The target was 4-hydroxy-3-methylbut-2-en-1-yl diphosphate synthase from Nitrososphaerota, possibly a single domain of it.

Target sequence: MDPRVKKAVAAKIDEAISNADEVYRIQSKLGIAGGADFAFGIAIGRIYNSFHYQTRRILGRNATAAEFSEFLSLLSSRTPEIRRAFSK

Starting nanobody, numbered sequentially along the chain: QVQLQESGGGLVQAGGSLRLSCAASGSFRGILVEGWYRQAPGKQRELVAHSDIHGSEDYADSVKGRFTISRDNAKNTVYLQMNSLKPEDTAVYYCNAMAITRSGEIKKYWGQGTQVTVSS

Predicted starting complex, target first:
């Protein structure tokens, strides 16, 4: 994975952890009764989109399968941390 | 648990072809990335080919134009068609997959390896 893309994705993960309350406020405003699992899903969706967006923005192309595999490894390693941010 | 079983390895003369298969079984919700790696004696394991759910395919430069990765999603099987084989392709070939477990975790799994030997 390009170091610039990796840095941007890592920052988005940190942002998702730090801003869990923002996700819950959006969920509440939209009237969605999905609890923590739904909010976690929104956070994962934001991170997933960030990987593809940053790859296209920085590299001018779609991610390769190898880059996507590396992203999934990064996401998997951080998933327990992300889940804890939404456990309340 | 996900289990990966490789088949199709063997001994072949230079210029020949082999088709490797890797069947995924066990308890999982889906496979996001599949690939083939190889390791020759005294060398580090190297990527041969990847395929993902977006249809992206990557190949090592040394195999481009000769090897083709493909998937049969209904059978949870990935294939590596190896054409124009060279002695340098001699290695143990490993299947690899990143799968979503039933609990929703993303985990990486490896097969046991299949020997490919290309004689001159």
């Amino acid at each position: 994975m390009d170091p610039r893309v990796k840095k941007a994705v890592a920052a988005k993960i940190d942002e998702a952890i730090s801003n869990a309350d923002e996700v819950y406020r959006i969920q509440s405003k939209l009237g969605i009764a999905g609890g923590a699992d739904f909010a976690f899903g929104i956070a994962i969706g934001r991170i997933y989109n960030s990987f593809h967006y940053q790859t296209r923005r920085i590299l001018g192309r779609n991610a390769t399968a190898a880059e996507f595999s590396e992203f999934l490894s990064l996401l998997s390693s951080r998933t327990p941390e992300i889940r804890r941010a939404f456990s309340k | 648990q996900v289990q990966l079983q490789e088949s199709g390895g063997g001994l072949v003369q230079a210029g020949g072809s082999l088709r490797l298969s890797c069947a995924a079984s066990g308890s999982f919700r889906g496979i996001l990335v599949e690939g083939w790696y190889r390791q020759a004696p005294g060398k580090q394991r190297e990527l041969v080919a990847h395929s993902d759910i977006h249809g992206s395919e990557d190949y090592a430069d040394s195999v481009k134009g000769r090897f083709t990765i493909s998937r049969d999603n209904a059978k949870n099987t990935v294939y590596l068609q190896m054409n124009s084989l060279k002695p340098e392709d001699t290695a143990v070939y490993y299947c690899n997959a990143m799968a979503i477990t039933r609990s929703g975790e993303i985990k990486k799994y490896w097969g046991q390896g299949t020997q490919v030997t290309v004689s001159s």

Every structure, and every gain, loss or tie described here, was computed rather than measured.

## Design 1: position 54

With His54→Phe applied in the binder's CDR2, binding was presumably reduced. Neither this design nor the starting nanobody had a reliable pose, so contacts could not explain the difference.

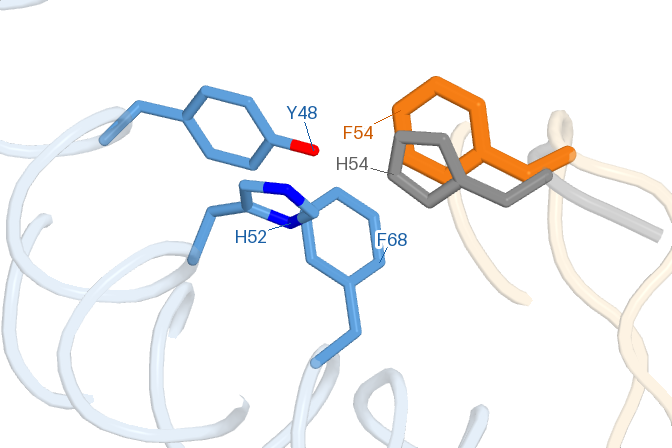
His54→Phe near target Tyr48, His52 and Phe68, with the old side chain gray, the new one orange and target residues blue. Throughout, dashed lines are the polar contacts of just the one model drawn; only those that persist from model to model count as bonds in the text.

## Design 2: positions 51 and 58

With Ser51→Asn and Asp58→Leu installed in CDR2, the nanobody was predicted to be an inferior binder. Its placement remained uncertain, and the two effects could not be separated.

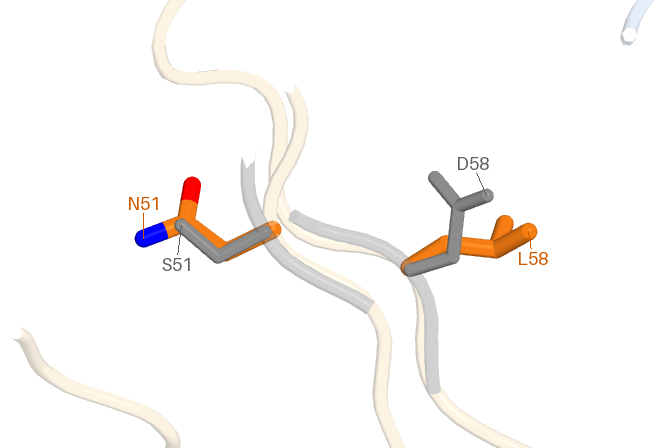
Ser51→Asn and Asp58→Leu, with the old binder laid onto the new pose and no target residue close enough to draw.

## Design 3: position 51

The Ser51→Thr variant, modelled with the target, seemed no different as a binder. The swap kept a CDR2 hydroxyl and added a methyl, but the pose stayed unresolved and the starting sequence remained the baseline.

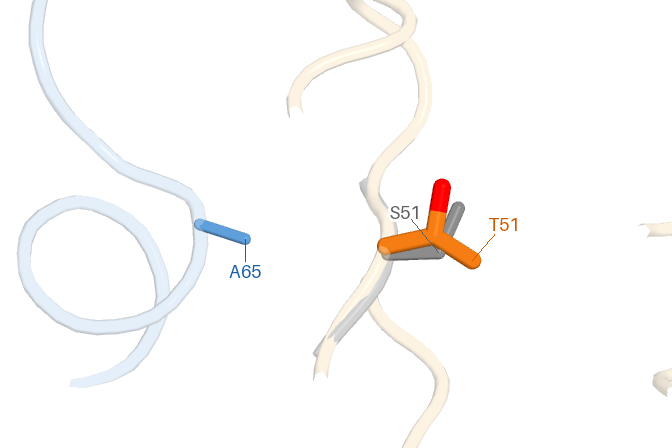
Ser51→Thr near target Ala65.

## Design 4: position 106

Given Ile106→Leu in CDR3, the nanobody was expected to bind worse. Only the branching of the side chain changed, and there was no dependable pose to interpret.

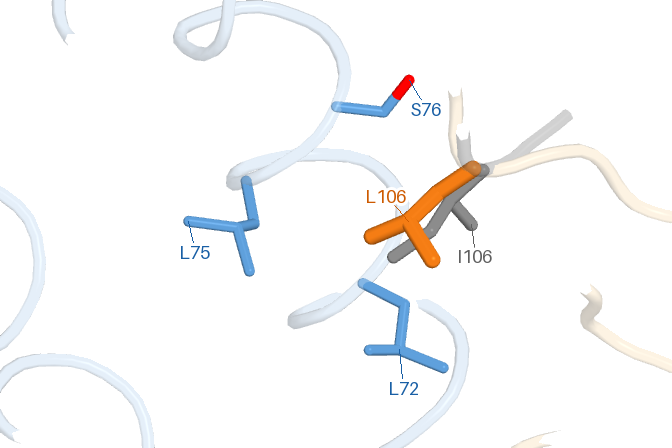
Ile106→Leu near target Leu72, Leu75 and Ser76.

## Design 5: position 50

For His50→Val in CDR2, the prediction was improved binding, and this became the baseline. A credible pose emerged, with Val50 against the target's helical Ala65 and Ala66. A compact, nonpolar side chain probably suited these small methyl groups better than a polar ring did.

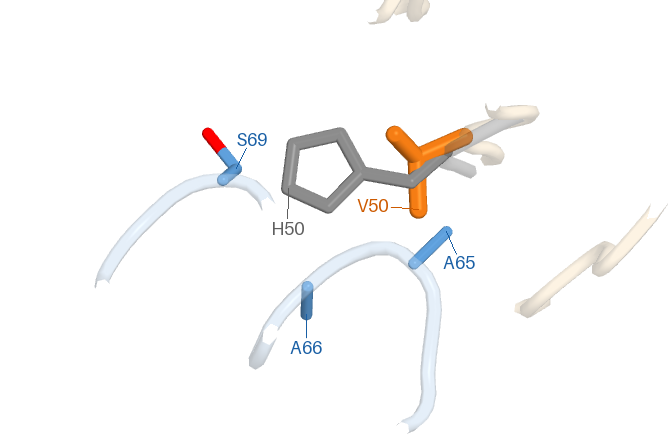
His50→Val near target Ala65, Ala66 and Ser69.

## Design 6: positions 50, 54, 56 and 108

With Val50→His, His54→Phe, Ser56→Asn and Lys108→Asp, the modelled interaction was severely undermined. Binder His54 had hydrogen-bonded to target Tyr48 and rested on Phe68, Ser56 had met Ala65, and Lys108 in CDR3 had grazed Ser73. No reliable pose survived. Undoing Val50 was a plausible cause, though it was not isolated.

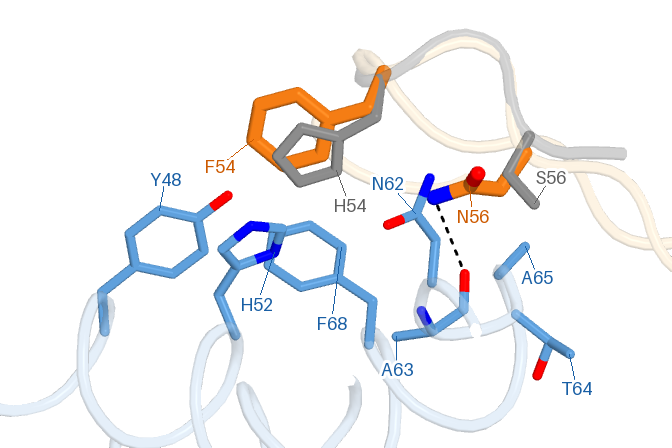
His54→Phe and Ser56→Asn near target Tyr48, His52, Ala65 and Phe68.

## Design 7: position 54

With His54→Phe applied alone to the Val50 baseline, binding was presumably reduced, and the pose became uncertain. Phenylalanine offered a ring for target Phe68 but could not replace the histidine's hydrogen bond to Tyr48, which may have helped locate CDR2.

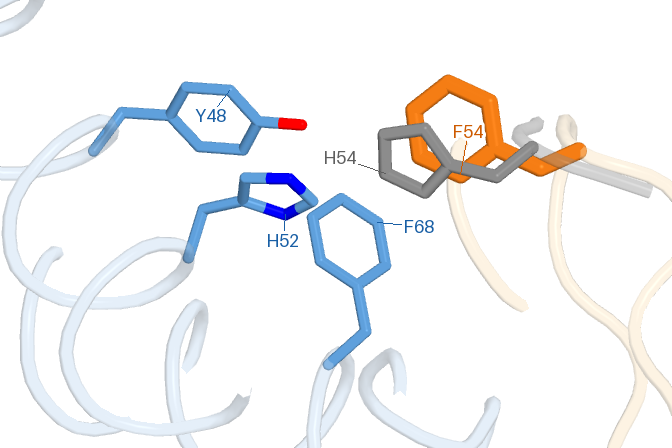
His54→Phe near target Tyr48, His52 and Phe68.

## Design 8: positions 54, 56, 58 and 98

With His54→Ile, Ser56→Leu, Asp58→Asn and Met98→His installed, the nanobody was predicted to be a far inferior binder. Asp58 had hydrogen-bonded to target Thr64 and the backbone of Ala65 and Ala66, while Met98 in CDR3 had lain across Ser69, Leu72 and Ser73. With both loops altered and no trustworthy pose left, no single swap could be blamed.

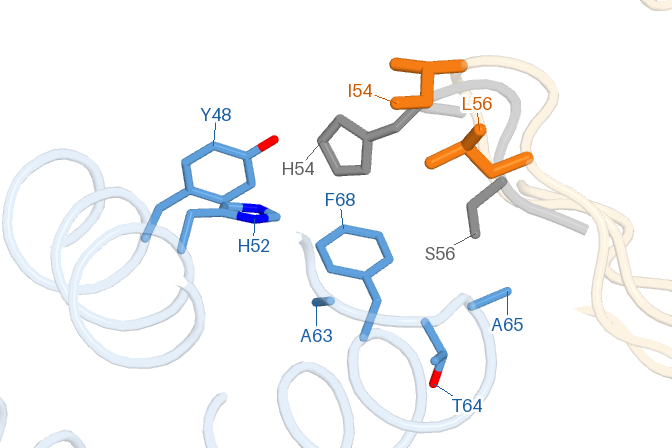
His54→Ile and Ser56→Leu, laid onto the earlier pose, near target Tyr48, Ala65 and Phe68.

## Design 9: positions 54, 56 and 104

The variant with His54→Phe, Ser56→Asn and Gly104→Phe seemed an equivalent binder in the model, and the baseline stood. Phe54 kept the contact with target Phe68 but lost the Tyr48 bond, and Asn56 stayed on Ala65. In CDR3, Phe104 brushed Arg83 where glycine had made no steady contact, and Ile106 gained Ser76. The accompanying swaps apparently offset the cost of Phe54.

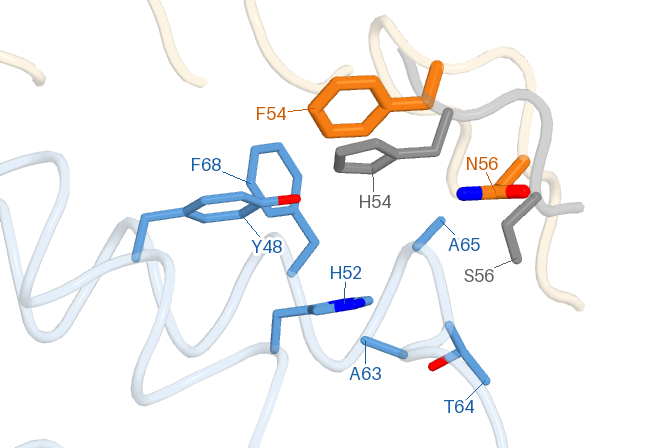
His54→Phe and Ser56→Asn near target Tyr48, Ala65 and Phe68.

## Design 10: positions 98 and 103

Given Met98→Leu and Ser103→Thr in CDR3, the nanobody was expected to bind much worse, and its placement became unreliable. Ser103 had only skimmed target Arg83, whereas Met98 had covered Ser69, Leu72 and Ser73. The shorter, branched leucine may have fitted that helix poorly, but neither swap was tested alone.

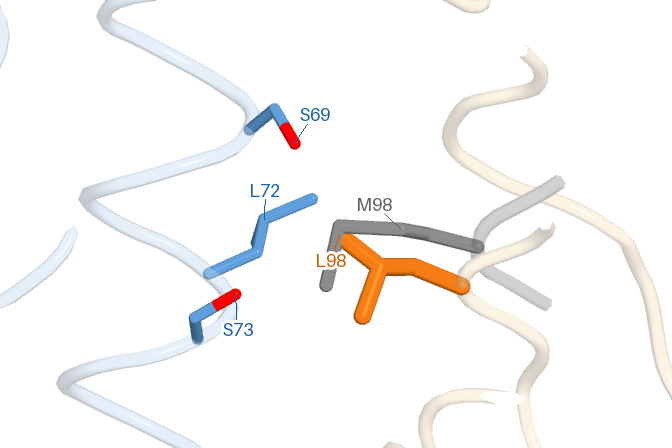
Met98→Leu near target Ser69, Leu72 and Ser73.

## Design 11: position 103

For Ser103→Arg, the prediction was essentially unchanged binding, so the baseline stayed. Serine's faint contact with target Arg83 disappeared and arginine found no steady partner, so little was traded.

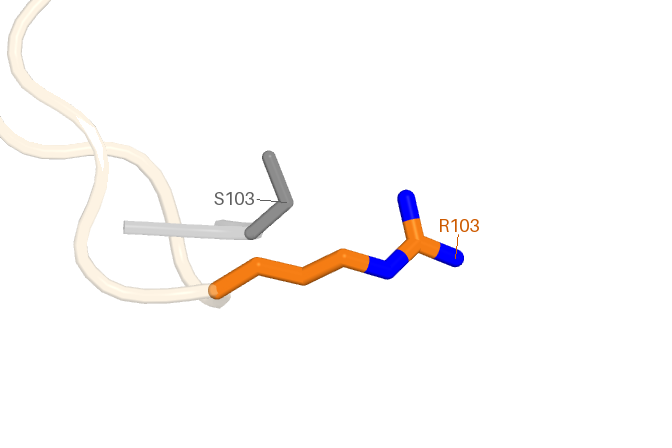
Ser103→Arg, with no target residue close enough to draw.

## Design 12: positions 56, 98 and 103

With Ser56→Asn, Met98→Phe and Ser103→Arg, the modelled interaction was reinforced, and all three were carried forward. Asn56 still met target Ala65, and Phe98 covered the same three residues as methionine. Arg103 made a backbone hydrogen bond with Arg83, despite bringing like charges together. Elsewhere, binder Val33 gained Leu72, Asp58 gained packing on Ala66 and Glu105 reached Thr79, while His54 left Phe68. The rigid Phe98 ring may have seated the binder better, although the gain belonged to the combination.

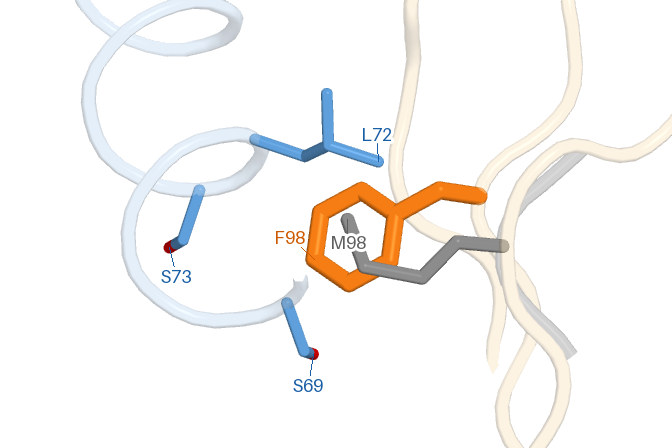
Met98→Phe near target Ser69, Leu72 and Ser73.

## Design 13: positions 58 and 107

With Asp58→Arg and Lys107→Thr applied, binding was presumably much reduced, and no credible pose remained. Lys107 in CDR3 had hardly met target Ser76, but Asp58 had bonded to Thr64 and the backbone of Ala65 and Ala66, where a helix begins. Such sites expose amide hydrogens that favor short acceptors, making the long, positive arginine the likelier cause.

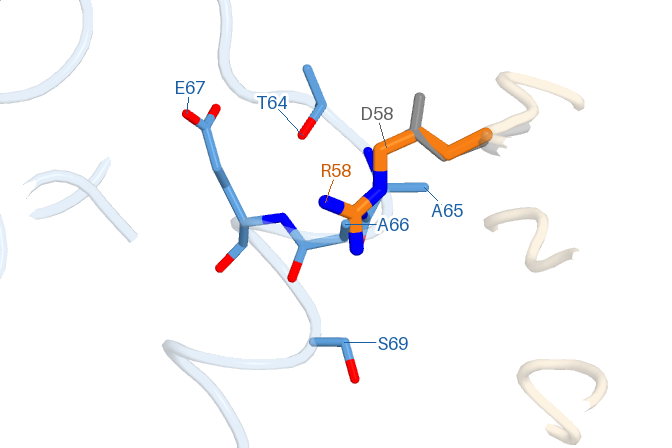
Asp58→Arg, laid onto the earlier pose, near target Thr64, Ala65 and Ala66.

## Design 14: position 107

With Lys107→His installed, the nanobody was predicted to be a superior binder, and it became the baseline. Histidine touched target Ser76 as lightly as lysine had. However, binder Arg103 gained a salt bridge with Asp37 and Glu105 settled against Phe40, suggesting an indirect benefit through the shape of CDR3.

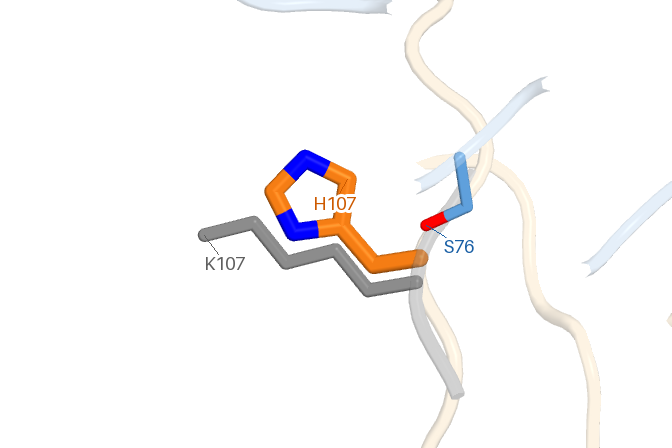
Lys107→His near target Ser76.

## Design 15: positions 34 and 104

The variant with Glu34→Ser and Gly104→Phe seemed a stronger binder in the model, and both swaps were kept. Position 34 in CDR1 had no steady target contact either way. Gly104 had just grazed Phe40, whereas Phe104 lay across the target's helical Asp37, Phe40 and Gly41. Binder Arg103 added packing on Asp37, though Lys108 lost a hydrogen bond to Ser73. The ring probably exploited the room above Gly41, but Ser34 may also have contributed.

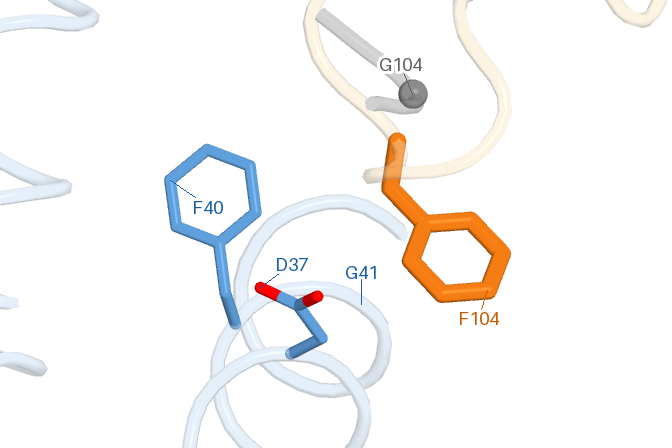
Gly104→Phe near target Asp37, Phe40 and Gly41.

## Design 16: positions 50, 58 and 106

Given Val50→Ala, Asp58→Arg and Ile106→Trp, the nanobody was expected to bind far worse, and it lost its defined pose. Ile106 had rested on target Leu72 and made a backbone hydrogen bond with Ser76. Tryptophan may have crowded that helix, alanine offered less surface to Ala65 and Ala66, and arginine again removed an acceptor. Any could have contributed.

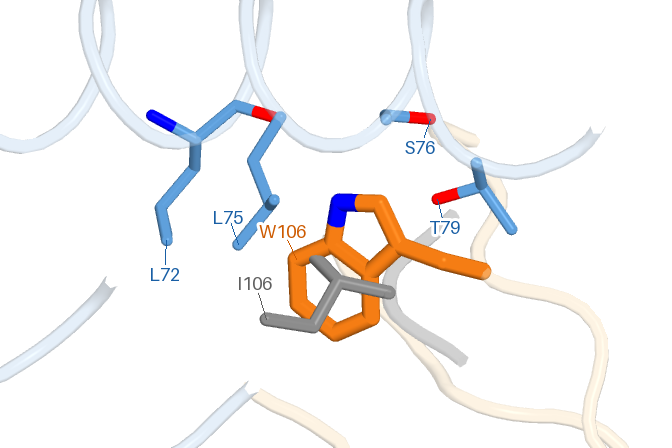
Ile106→Trp, laid onto the earlier pose, near target Leu72, Leu75, Ser76 and Thr79.

## Design 17: position 58

For Asp58→Ser, the prediction was about the same binding, and the baseline stood. Serine gave up the bond to target Thr64 and the packing on Ala65, but kept both backbone hydrogen bonds and the Ala66 contact. A small hydroxyl therefore appeared sufficient here, without a negative charge.

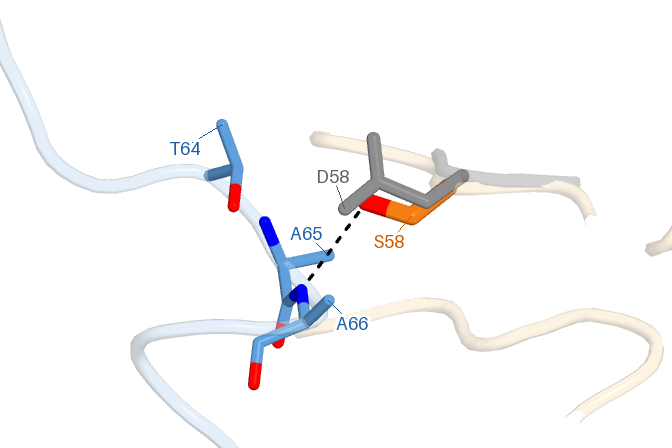
Asp58→Ser near target Thr64, Ala65 and Ala66.

## Design 18: positions 33, 53, 58 and 106

With Val33→Leu, Ile53→Phe, Asp58→Thr and Ile106→Val, the modelled interaction was reinforced, giving a new baseline. In CDR2, Phe53 packed against target Tyr48 and Phe68, which isoleucine had barely reached, and Thr58 made the contacts serine had made. Leu33 in CDR1 kept Phe68 and Ser69 but left Leu72. Val106 retained its contacts and added Leu75, and Lys108 regained its bond to Ser73. Better aromatic and aliphatic packing plausibly explained the gain, though no swap was isolated.

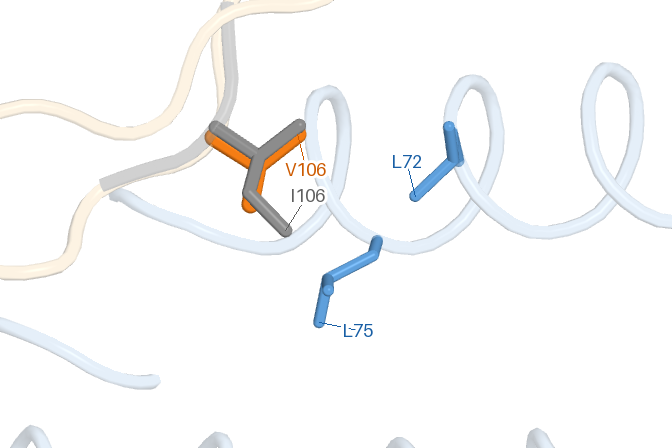
Ile106→Val near target Leu72 and Leu75.

## Design 19: position 50

With Val50→His applied, binding was presumably reduced, and the baseline was retained. Histidine gained a hydrogen bond to target Ser69 but gave up valine's contact with Ala65. Binder Thr58 also lost its bond to the Ala65 backbone, and Lys108 its bond to Ser73. The larger ring seemed to disturb more than its new bond repaid.

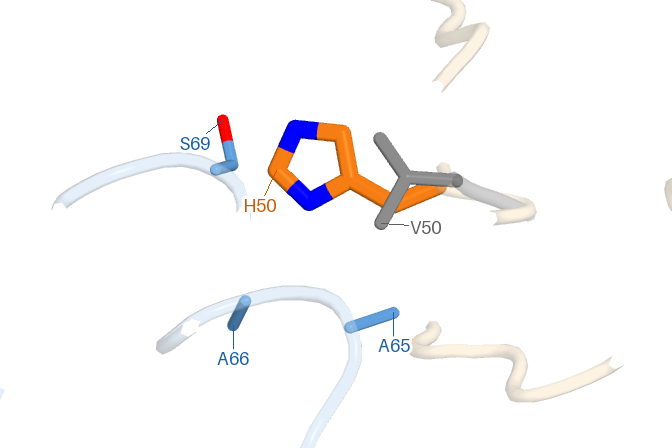
Val50→His near target Ala65, Ala66 and Ser69.

## What the predictions favor

Design 18 was the best overall, with far better predicted binding than the start and a confidently modelled interface.

Final sequence: QVQLQESGGGLVQAGGSLRLSCAASGSFRGILLSGWYRQAPGKQRELVAVSDFHGNETYADSVKGRFTISRDNAKNTVYLQMNSLKPEDTAVYYCNAFAITRRFEVHKYWGQGTQVTVSS

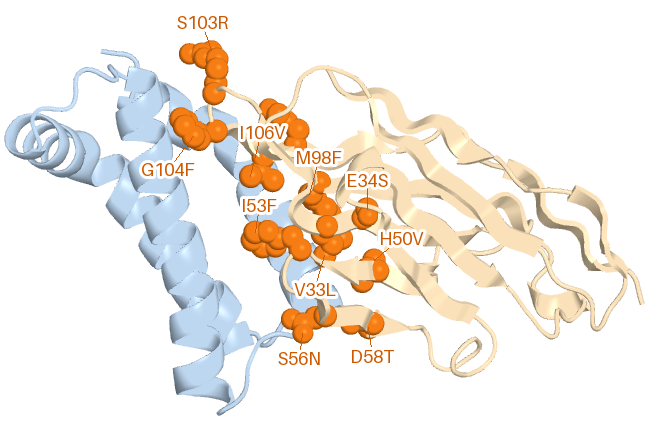
The final complex, with the target pale blue, the binder pale orange and side chains that differ from the start as orange spheres.

Near target Ala65 and Ala66, the predictions favored a compact nonpolar residue at binder position 50 and a short hydrogen-bond acceptor at 58, whether Asp, Ser or Thr. His54 supplied the bond to Tyr48, beside an aromatic Phe53 against Tyr48 and Phe68.

Along the same target helix, the model favored hydrophobic cover: binder Leu33 on Phe68 and Ser69, Leu32 and Phe98 on Leu72, and a β-branched Val106 on Leu72 and Leu75. The CDR3 tip placed Phe104 over target Phe40 and Gly41, flanked by salt bridges from Arg103 to Asp37 and from Glu105 to Arg83. His107 appeared to help indirectly. Most of these residues arrived in groups or were never varied, so Val50, His54 and His107 had the clearest individual support.

The predictions argued against histidine at binder position 50, an uncompensated phenylalanine at 54 and, on an uncertain pose, leucine at 106. Arg58, Leu98, His98 and Trp106 also warranted caution, although each appeared only alongside other swaps.